Fitting a nanobody to a helix-turn-helix domain

A helical surface that mixes greasy and polar side chains asks two things of a binder. Its methionines, valines and alanines offer nonpolar surface to cover, while the asparagines and arginines beside them need partners if they are to give up their water. That is the problem at this site on a helix-turn-helix DNA-binding domain protein. Every structure and binding outcome here is computed, and none is measured.

The target sequence: MSDNQATDGPRFPHVHVELVGQDGNAMSIIGRVAAALRGGGADTREVNQFVNEAMSGDYDNVIATACRWVEVS

The starting nanobody: QVQLQESGGGLVQAGGSLRLSCAASGRTSGILAMGWFRQAPGKEREFVTAITRSEGSTNYADSVKGRFTISRDNAKNTAYLQMNSLKPEDTAVYYCAGLDVDRYSGGEGYFYWGQGTQVTVSS

In silico complex, binder last:
């Protein structure tokens, strides 16, 4: 069901995170996105969901997960 | 407000095993994940492994997959790293780190860091 959600944007489209390639560390990226979600109104359950999804794969998964959750630039 | 205390480092022959511990104390309720980074002489600090507090989701650097296992005891606010089949290239200072999105320090980001424990693997 590729069209089940009906939305094209990230889950928190008003939350913006800059990933300008300066820290290639997956955990640093996870921390920055999780903190931005918290500041943008995500509750503890939602922040934990992001962290668990991002941690479940490799570096490419961290980037893909970030793009599903926030507006990445 | 959070302190991380590492233990378990040392000298071991190639093929051997070590177990590291990292105990968190203080205001630990904000910690979402714990893990280890390591730094060998002349190299940048690199990610080794981490585990989330809520679901126990784990991530491992490719260089340690199948040899290292991270676990946690939420009641003790402690993470454990079992290191098996150790190789000379695993030689490094191992730093425990705790992710807390409500912490920010310019040089440390959203992490609390331990003091580091030396692991030396001889051939």
């Amino acid at each position: 069901m590729s069209d089940n959600q009906a939305t094209d944007g990230p889950r928190f489209p008003h939350v913006h995170v800059e990933l300008v390639g300066q820290d290639g560390n997956a955990m640093s990226i996870i921390g920055r996105v999780a903190a931005a979600l918290r500041g943008g109104g995500a509750d503890t359950r939602e922040v934990n969901q992001f962290v668990n999804e991002a941690m479940s794969g490799d570096y490419d998964n961290v980037i893909a997960t970030a793009c599903r959750w926030v507006e990445v630039s | 407000q959070v302190q991380l205390q590492e233990s378990g480092g040392g000298l071991v022959q190639a093929g051997g095993s070590l177990r590291l511990s990292c105990a968190a104390s203080g205001r630990t309720s904000g910690i979402l994940a714990m893990g280890w980074f390591r730094q060998a002489p002349g190299k940048e600090r690199e990610f080794v492994t981490a585990i989330t507090r809520s679901e126990g989701s784990t991530n491992y650097a490719d260089s340690v997959k199948g040899r290292f296992t991270i676990s946690r005891d939420n009641a003790k606010n402690t993470a454990y790293l079992q290191m098996n089949s150790l190789k000379p290239e695993d030689t490094a200072v191992y730093y425990c780190a705790g992710l807390d999105v409500d912490r920010y320090s310019g040089g440390e980001g959203y992490f609390y860091w331990g003091q580091g424990t030396q692991v030396t693997v001889s051939s």

Numbering runs sequentially along each chain, without an antibody scheme. The nanobody meets the target through its CDR2 and CDR3 loops and through framework residues Phe37 and Phe47. Each round edits the best design so far, the incumbent, and is compared with it.

Round one puts arginine in place of Ser57, a CDR2 residue that hydrogen-bonds to the target's Asn52. One would expect the variant to bind more tightly, and it becomes the incumbent. Arginine gives up that bond but lies along the target's Asn52, Met55 and Ser56, hydrogen-bonding to the last. Reaching Met55, which serine does not, may be what helps.

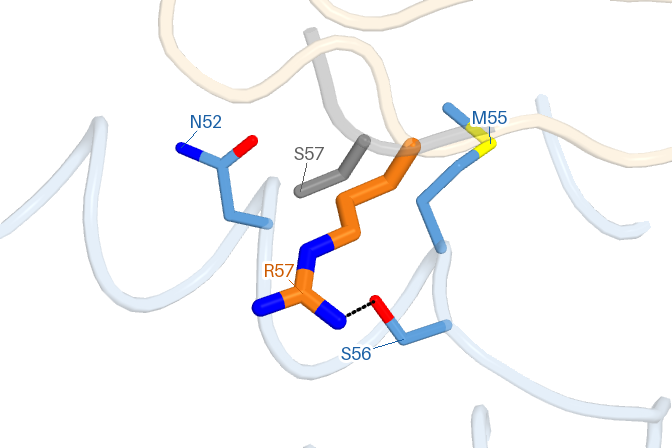
Arginine in place of binder Ser57 near target Asn52, Met55 and Ser56, with the old side chain gray, the new one orange and the target's residues blue. The close-ups each come from a single predicted structure, whose polar contacts are dashed; only those that persist from model to model count as bonds in the text.

Round two tries isoleucine in place of Tyr110, whose ring extends from CDR3 over the target's Gly31, Arg32 and Ala35. The variant is predicted to bind far less tightly and is dropped. Isoleucine keeps Gly31 and Ala35 but loses Arg32, and contacts shift in all three binder loops. In this design, the smaller side chain may unsettle how the whole nanobody sits.

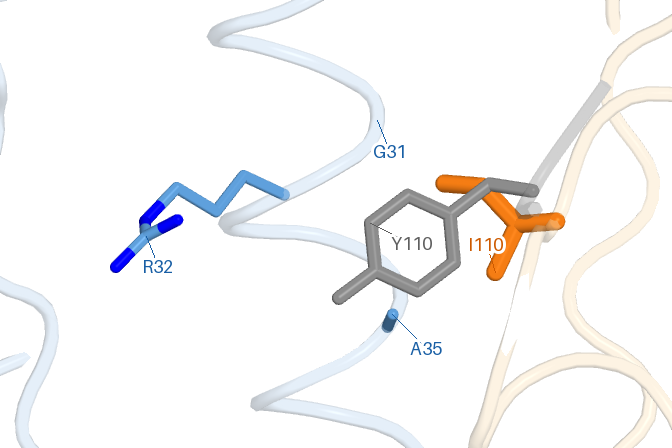
Isoleucine in place of binder Tyr110, near target Gly31, Arg32 and Ala35.

Round three pairs lysine in place of Val101 with arginine in place of Tyr110. The valine rests against the target's Ala34, Ala35 and Arg38, next to the tyrosine's patch. Predicted binding is severely impaired, and the incumbent stays. No reliable bound arrangement emerges, so there are no new contacts to read. Adding positive charges near the target's Arg32 and Arg38 is a plausible cause, though neither edit can be singled out.

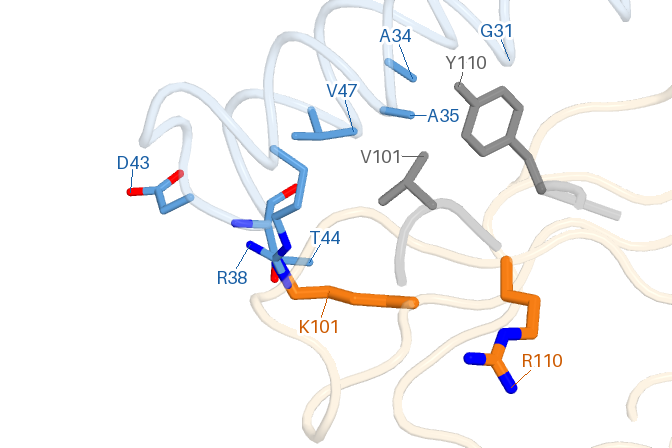
Lysine at binder 101 and arginine at 110, laid onto the earlier design's pose near target Gly31, Ala34, Ala35 and Arg38.

Round four places alanine at Thr52 of CDR2, which touches the target's Val51, Asn52 and Met55 and hydrogen-bonds to that asparagine. The computed verdict is a poorer binder, and the edit is discarded. Alanine retains only Met55. Threonine probably suits this mixed spot because it carries both a hydroxyl for the amide and a methyl for the nonpolar neighbours.

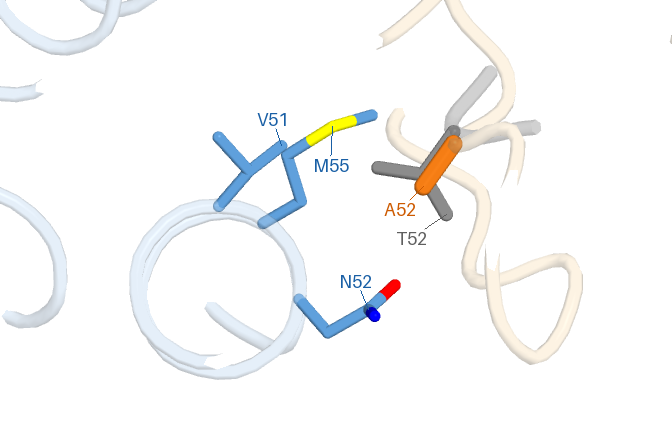
Alanine in place of binder Thr52, near target Val51, Asn52 and Met55.

Round five brings asparagine in place of Arg57, which spans the target's Asn52, Met55 and Ser56, and arginine in place of Ser105, a CDR3 residue with no lasting contact. This variant is predicted to outperform the incumbent, and both edits carry forward. Asn57 hydrogen-bonds to the backbone of the target's Asn52 while still touching Met55 and Ser56, and the binder's Ser54 gains a bond to the target's Asn48. Arg105 finds no regular partner. A better-seated CDR2 is a reasonable explanation, but the two edits share the credit.

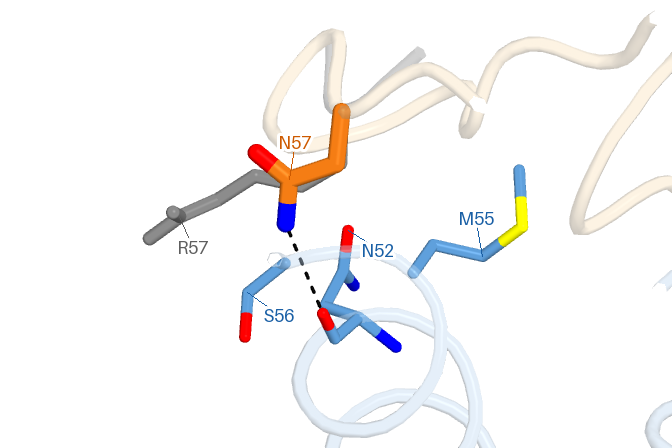
Asparagine in place of binder Arg57, near target Asn52, Met55 and Ser56.

Round six puts glycine in place of Ser54, which now hydrogen-bonds to the target's Asn48 and Asn52. One would expect much weaker binding, so the serine stays. Glycine makes no consistent contact. The hydroxyl bridges amides one helical turn apart, and removing it probably costs that link while also making the loop floppier.

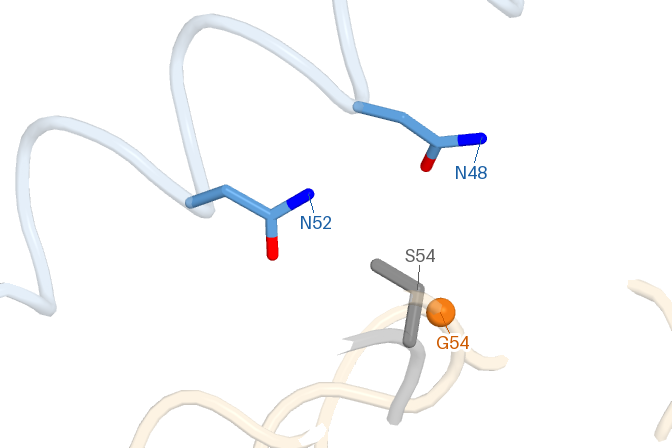
Glycine in place of binder Ser54, near target Asn48 and Asn52.

Round seven installs serine in place of both Ala33 and Thr52. The alanine, in CDR1, only grazes the target's Met27 and Val51, while the threonine engages Val51, Asn52 and Met55. The variant is predicted to bind far less tightly and is set aside. Both serines touch Met55, but the binder's position 52 loses Val51 and Asn52, as it does with alanine. A hydroxyl alone may be insufficient without threonine's methyl to orient it, although Ser33 could also contribute to the loss.

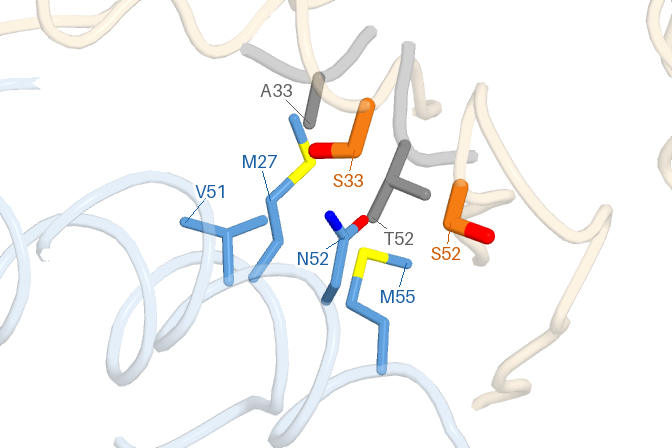
Serines in place of binder Ala33 and Thr52, near target Met27, Val51, Asn52 and Met55.

Round eight tries methionine in place of Asn59, a CDR2 residue that at this stage touches only the target's Met55. Predicted binding is improved, and this becomes the incumbent. Methionine keeps Met55 and extends to the target's Ala26, Asp58 and Val62. A long, flexible, nonpolar side chain likely fits this mostly greasy patch better than a short amide can.

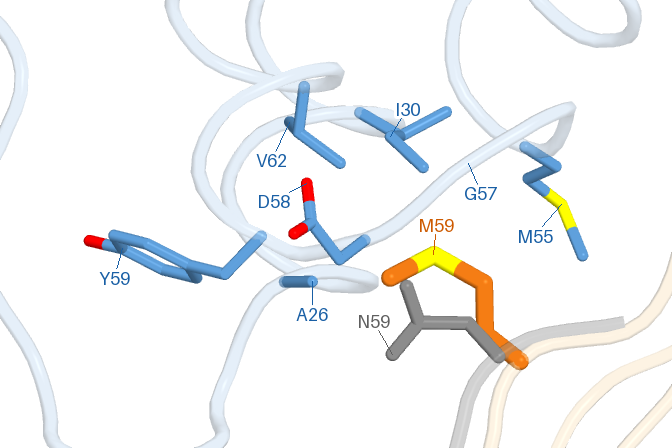
Methionine in place of binder Asn59, near target Ala26, Met55, Asp58 and Val62.

Round nine combines histidine in place of Tyr104, which has no stable contact, with isoleucine in place of Tyr110, still lying over the target's Gly31, Arg32 and Ala35. The computed verdict is a roughly equivalent binder, and the incumbent stands. His104 stays unengaged, and Ile110 again keeps Gly31 and Ala35 without Arg32. The contacts do not explain the contrast with round two. The edits adopted since then, or the histidine, may cushion the change.

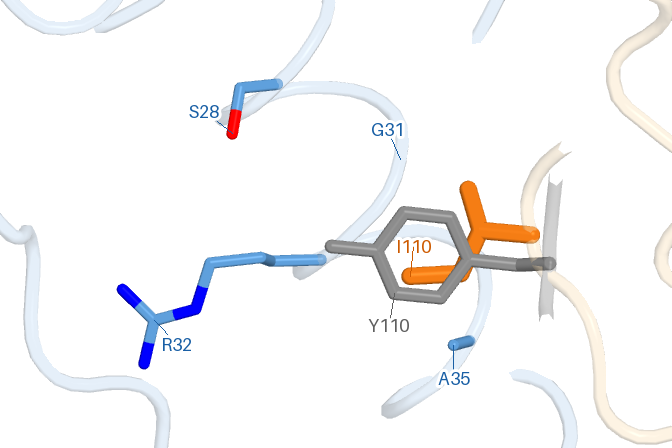
Isoleucine in place of binder Tyr110, near target Ser28, Gly31, Arg32 and Ala35.

Round ten puts leucine in place of Asn57, which touches the target's Met55 and bonds to the backbone of its Asn52. The variant is predicted to match the incumbent, which is kept. Leucine settles against the target's Asn52, Met55 and Ser56 without a hydrogen bond. That bond therefore looks replaceable, with nonpolar contact perhaps making up for it.

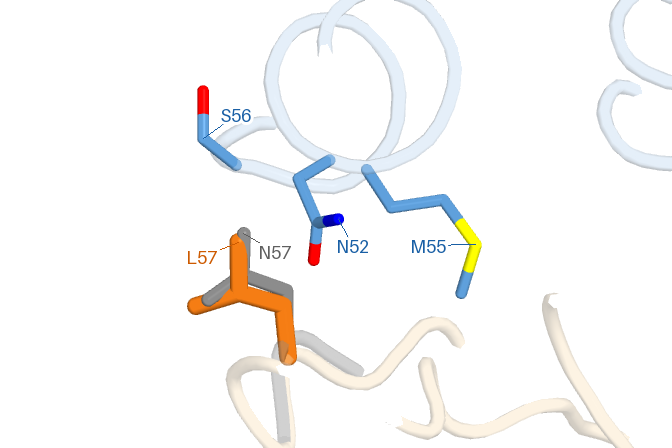
Leucine in place of binder Asn57, near target Asn52, Met55 and Ser56.

Round eleven has serine in place of Gly30, a CDR1 residue with no regular contact, and isoleucine in place of Tyr110 over the target's Gly31, Arg32 and Ala35. One would expect binding to be about as tight, and neither edit is kept. Ser30 finds no partner, while Ile110 trades Arg32 for the target's Ala34 and the binder's Phe111 reaches Gly31. Covering these small residues seems to suffice in this background.

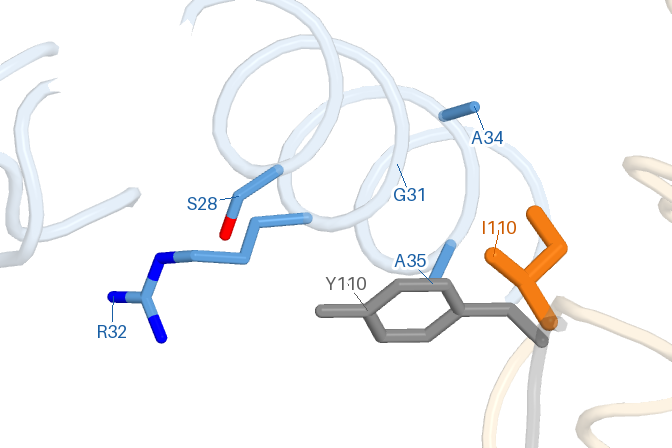
Isoleucine in place of binder Tyr110, near target Gly31, Arg32, Ala34 and Ala35.

Round twelve tests proline in place of Ala33, which brushes the target's Met27, Val51 and Met55. The variant is predicted to bind less tightly and is dropped. Proline sits more firmly against Met27 and Val51, but the binder's Leu99 shifts from those same residues to the target's Ile30 and Gly31, and the binder's Leu32 loses the target's Val47. The rigid ring may gain its contacts by displacing its neighbours.

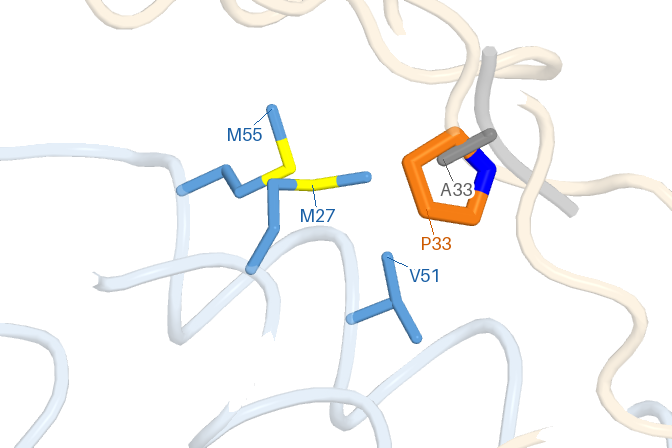
Proline in place of binder Ala33, near target Met27, Val51 and Met55.

Round thirteen makes a single edit, serine in place of the binder's unengaged Gly30. Predicted binding is essentially preserved, and the incumbent remains. Serine also makes no lasting contact, though the binder's Tyr104 now touches the target's Ala35. With so little effect alone, Ser30 is unlikely to be hiding a large isoleucine penalty in round eleven.

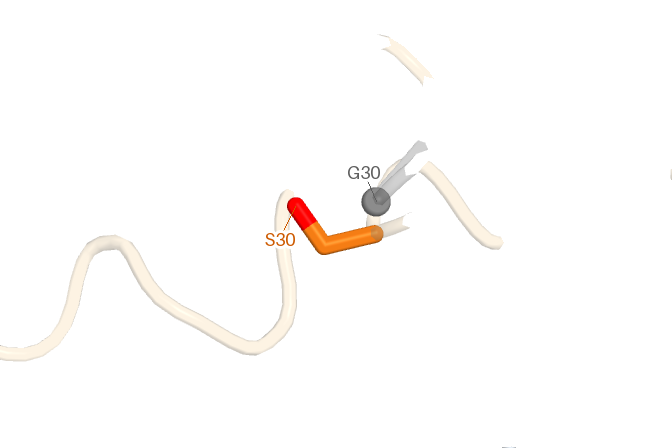
Serine in place of binder Gly30, with no target residue close enough to be drawn.

Round fourteen sets leucine in place of Arg53, a CDR2 residue without a regular partner, and isoleucine in place of Tyr110, the cover for the target's Gly31, Arg32 and Ala35. The computed verdict is a comparable binder, so nothing changes. Leu53 remains unengaged, and Ile110 touches the target's Gly31, Ala34 and Ala35. The binder's Arg105 comes near the like-charged Arg38 of the target, with no evident net cost. Tolerance of isoleucine alongside three different edits suggests that the newer incumbent depends less on the tyrosine.

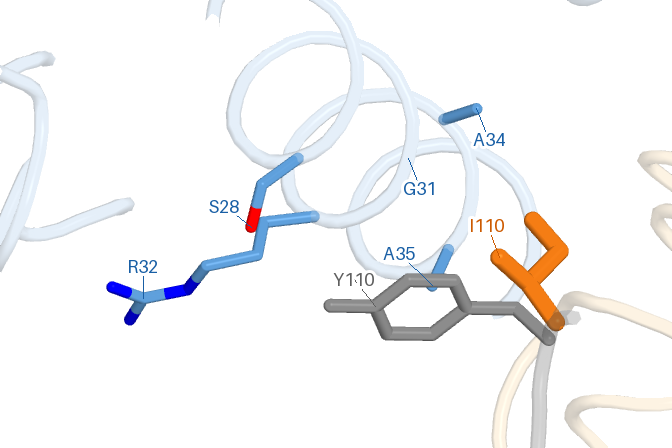
Isoleucine in place of binder Tyr110, near target Ser28, Gly31, Arg32, Ala34 and Ala35.

Round fifteen joins proline in place of Leu32, which reaches from CDR1 to the target's Val47 and Asn48, with leucine in place of Asn57, beside the target's Asn52 and Met55. The variant is predicted to underperform the incumbent and is discarded. Pro32 touches the target's Val51 instead, and the binder's Ser54 loses its bond to Asn48. Leu57 makes the same contacts as in round ten, where it is neutral alone. That points to the proline, which has less reach and constrains the loop.

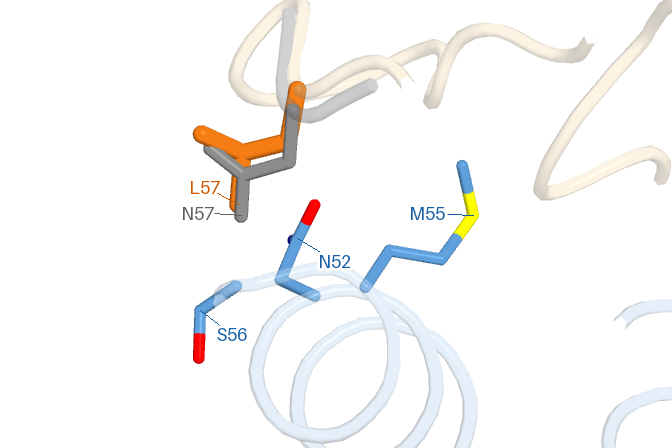
Leucine in place of binder Asn57, near target Asn52, Met55 and Ser56.

Round sixteen introduces lysine in place of Asn57, with its contacts to the target's Asn52 and Met55, and tyrosine in place of Asp102, which forms a salt bridge from CDR3 to the target's Arg38. One would expect about equally tight binding, and the incumbent holds. Lys57 lies against Asn52 and Met55, and Tyr102 against Arg38. The salt bridge appears dispensable in this pairing, as does the bond from the binder's Ser54 to the target's Asn48, though gains and losses could be cancelling.

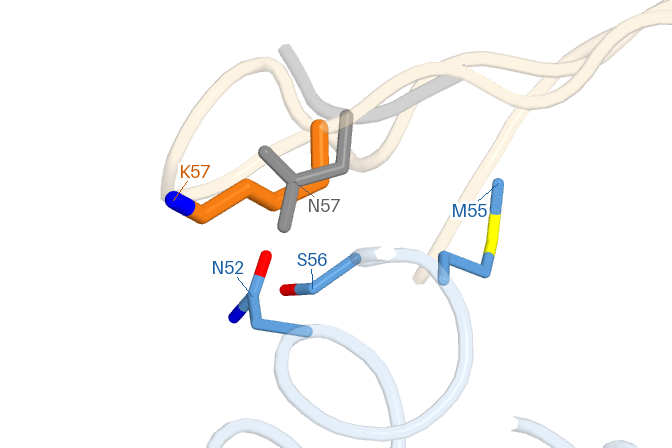
Lysine in place of binder Asn57, near target Asn52, Met55 and Ser56.

The best design overall is the one from round eight, with asparagine in place of Ser57, methionine in place of Asn59 and arginine in place of Ser105. Its interface is modelled with confidence, and it is predicted to bind far better than the starting nanobody.

Its sequence: QVQLQESGGGLVQAGGSLRLSCAASGRTSGILAMGWFRQAPGKEREFVTAITRSEGNTMYADSVKGRFTISRDNAKNTAYLQMNSLKPEDTAVYYCAGLDVDRYRGGEGYFYWGQGTQVTVSS

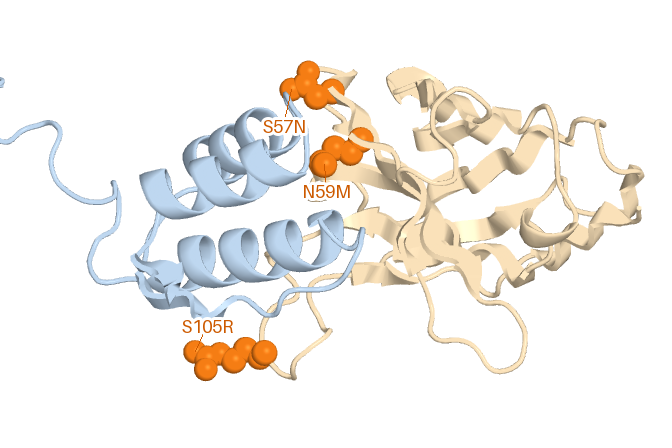
The whole final complex, with the target pale blue, the binder pale orange and the side chains that differ from the start as orange spheres.

The predictions favor a binder that gives the target's Asn48 and Asn52 small polar partners and covers the nonpolar surface around them. In CDR2, that means threonine at 52, serine at 54 and a long nonpolar side chain such as methionine at 59, reaching the target's Ala26, Met55 and Val62. Binder position 57 is more forgiving, accepting several side chains that reach Met55. The binder's Phe37, Phe47, Leu99 and Phe111 surround the target's Met27, though none is tested by an edit.

On the target's Gly31 to Arg38 stretch, the predictions favor uncharged cover, with valine at binder 101 and tyrosine at 110. Isoleucine at 110 is tolerated only in the later designs, and the target's Arg38 can meet either aspartate or, in the one pairing tried, tyrosine at binder 102. The changes to avoid in the binder are positive charges at 101 and 110 together, trimming Thr52 or Ser54, and proline at 33 or, probably, at 32.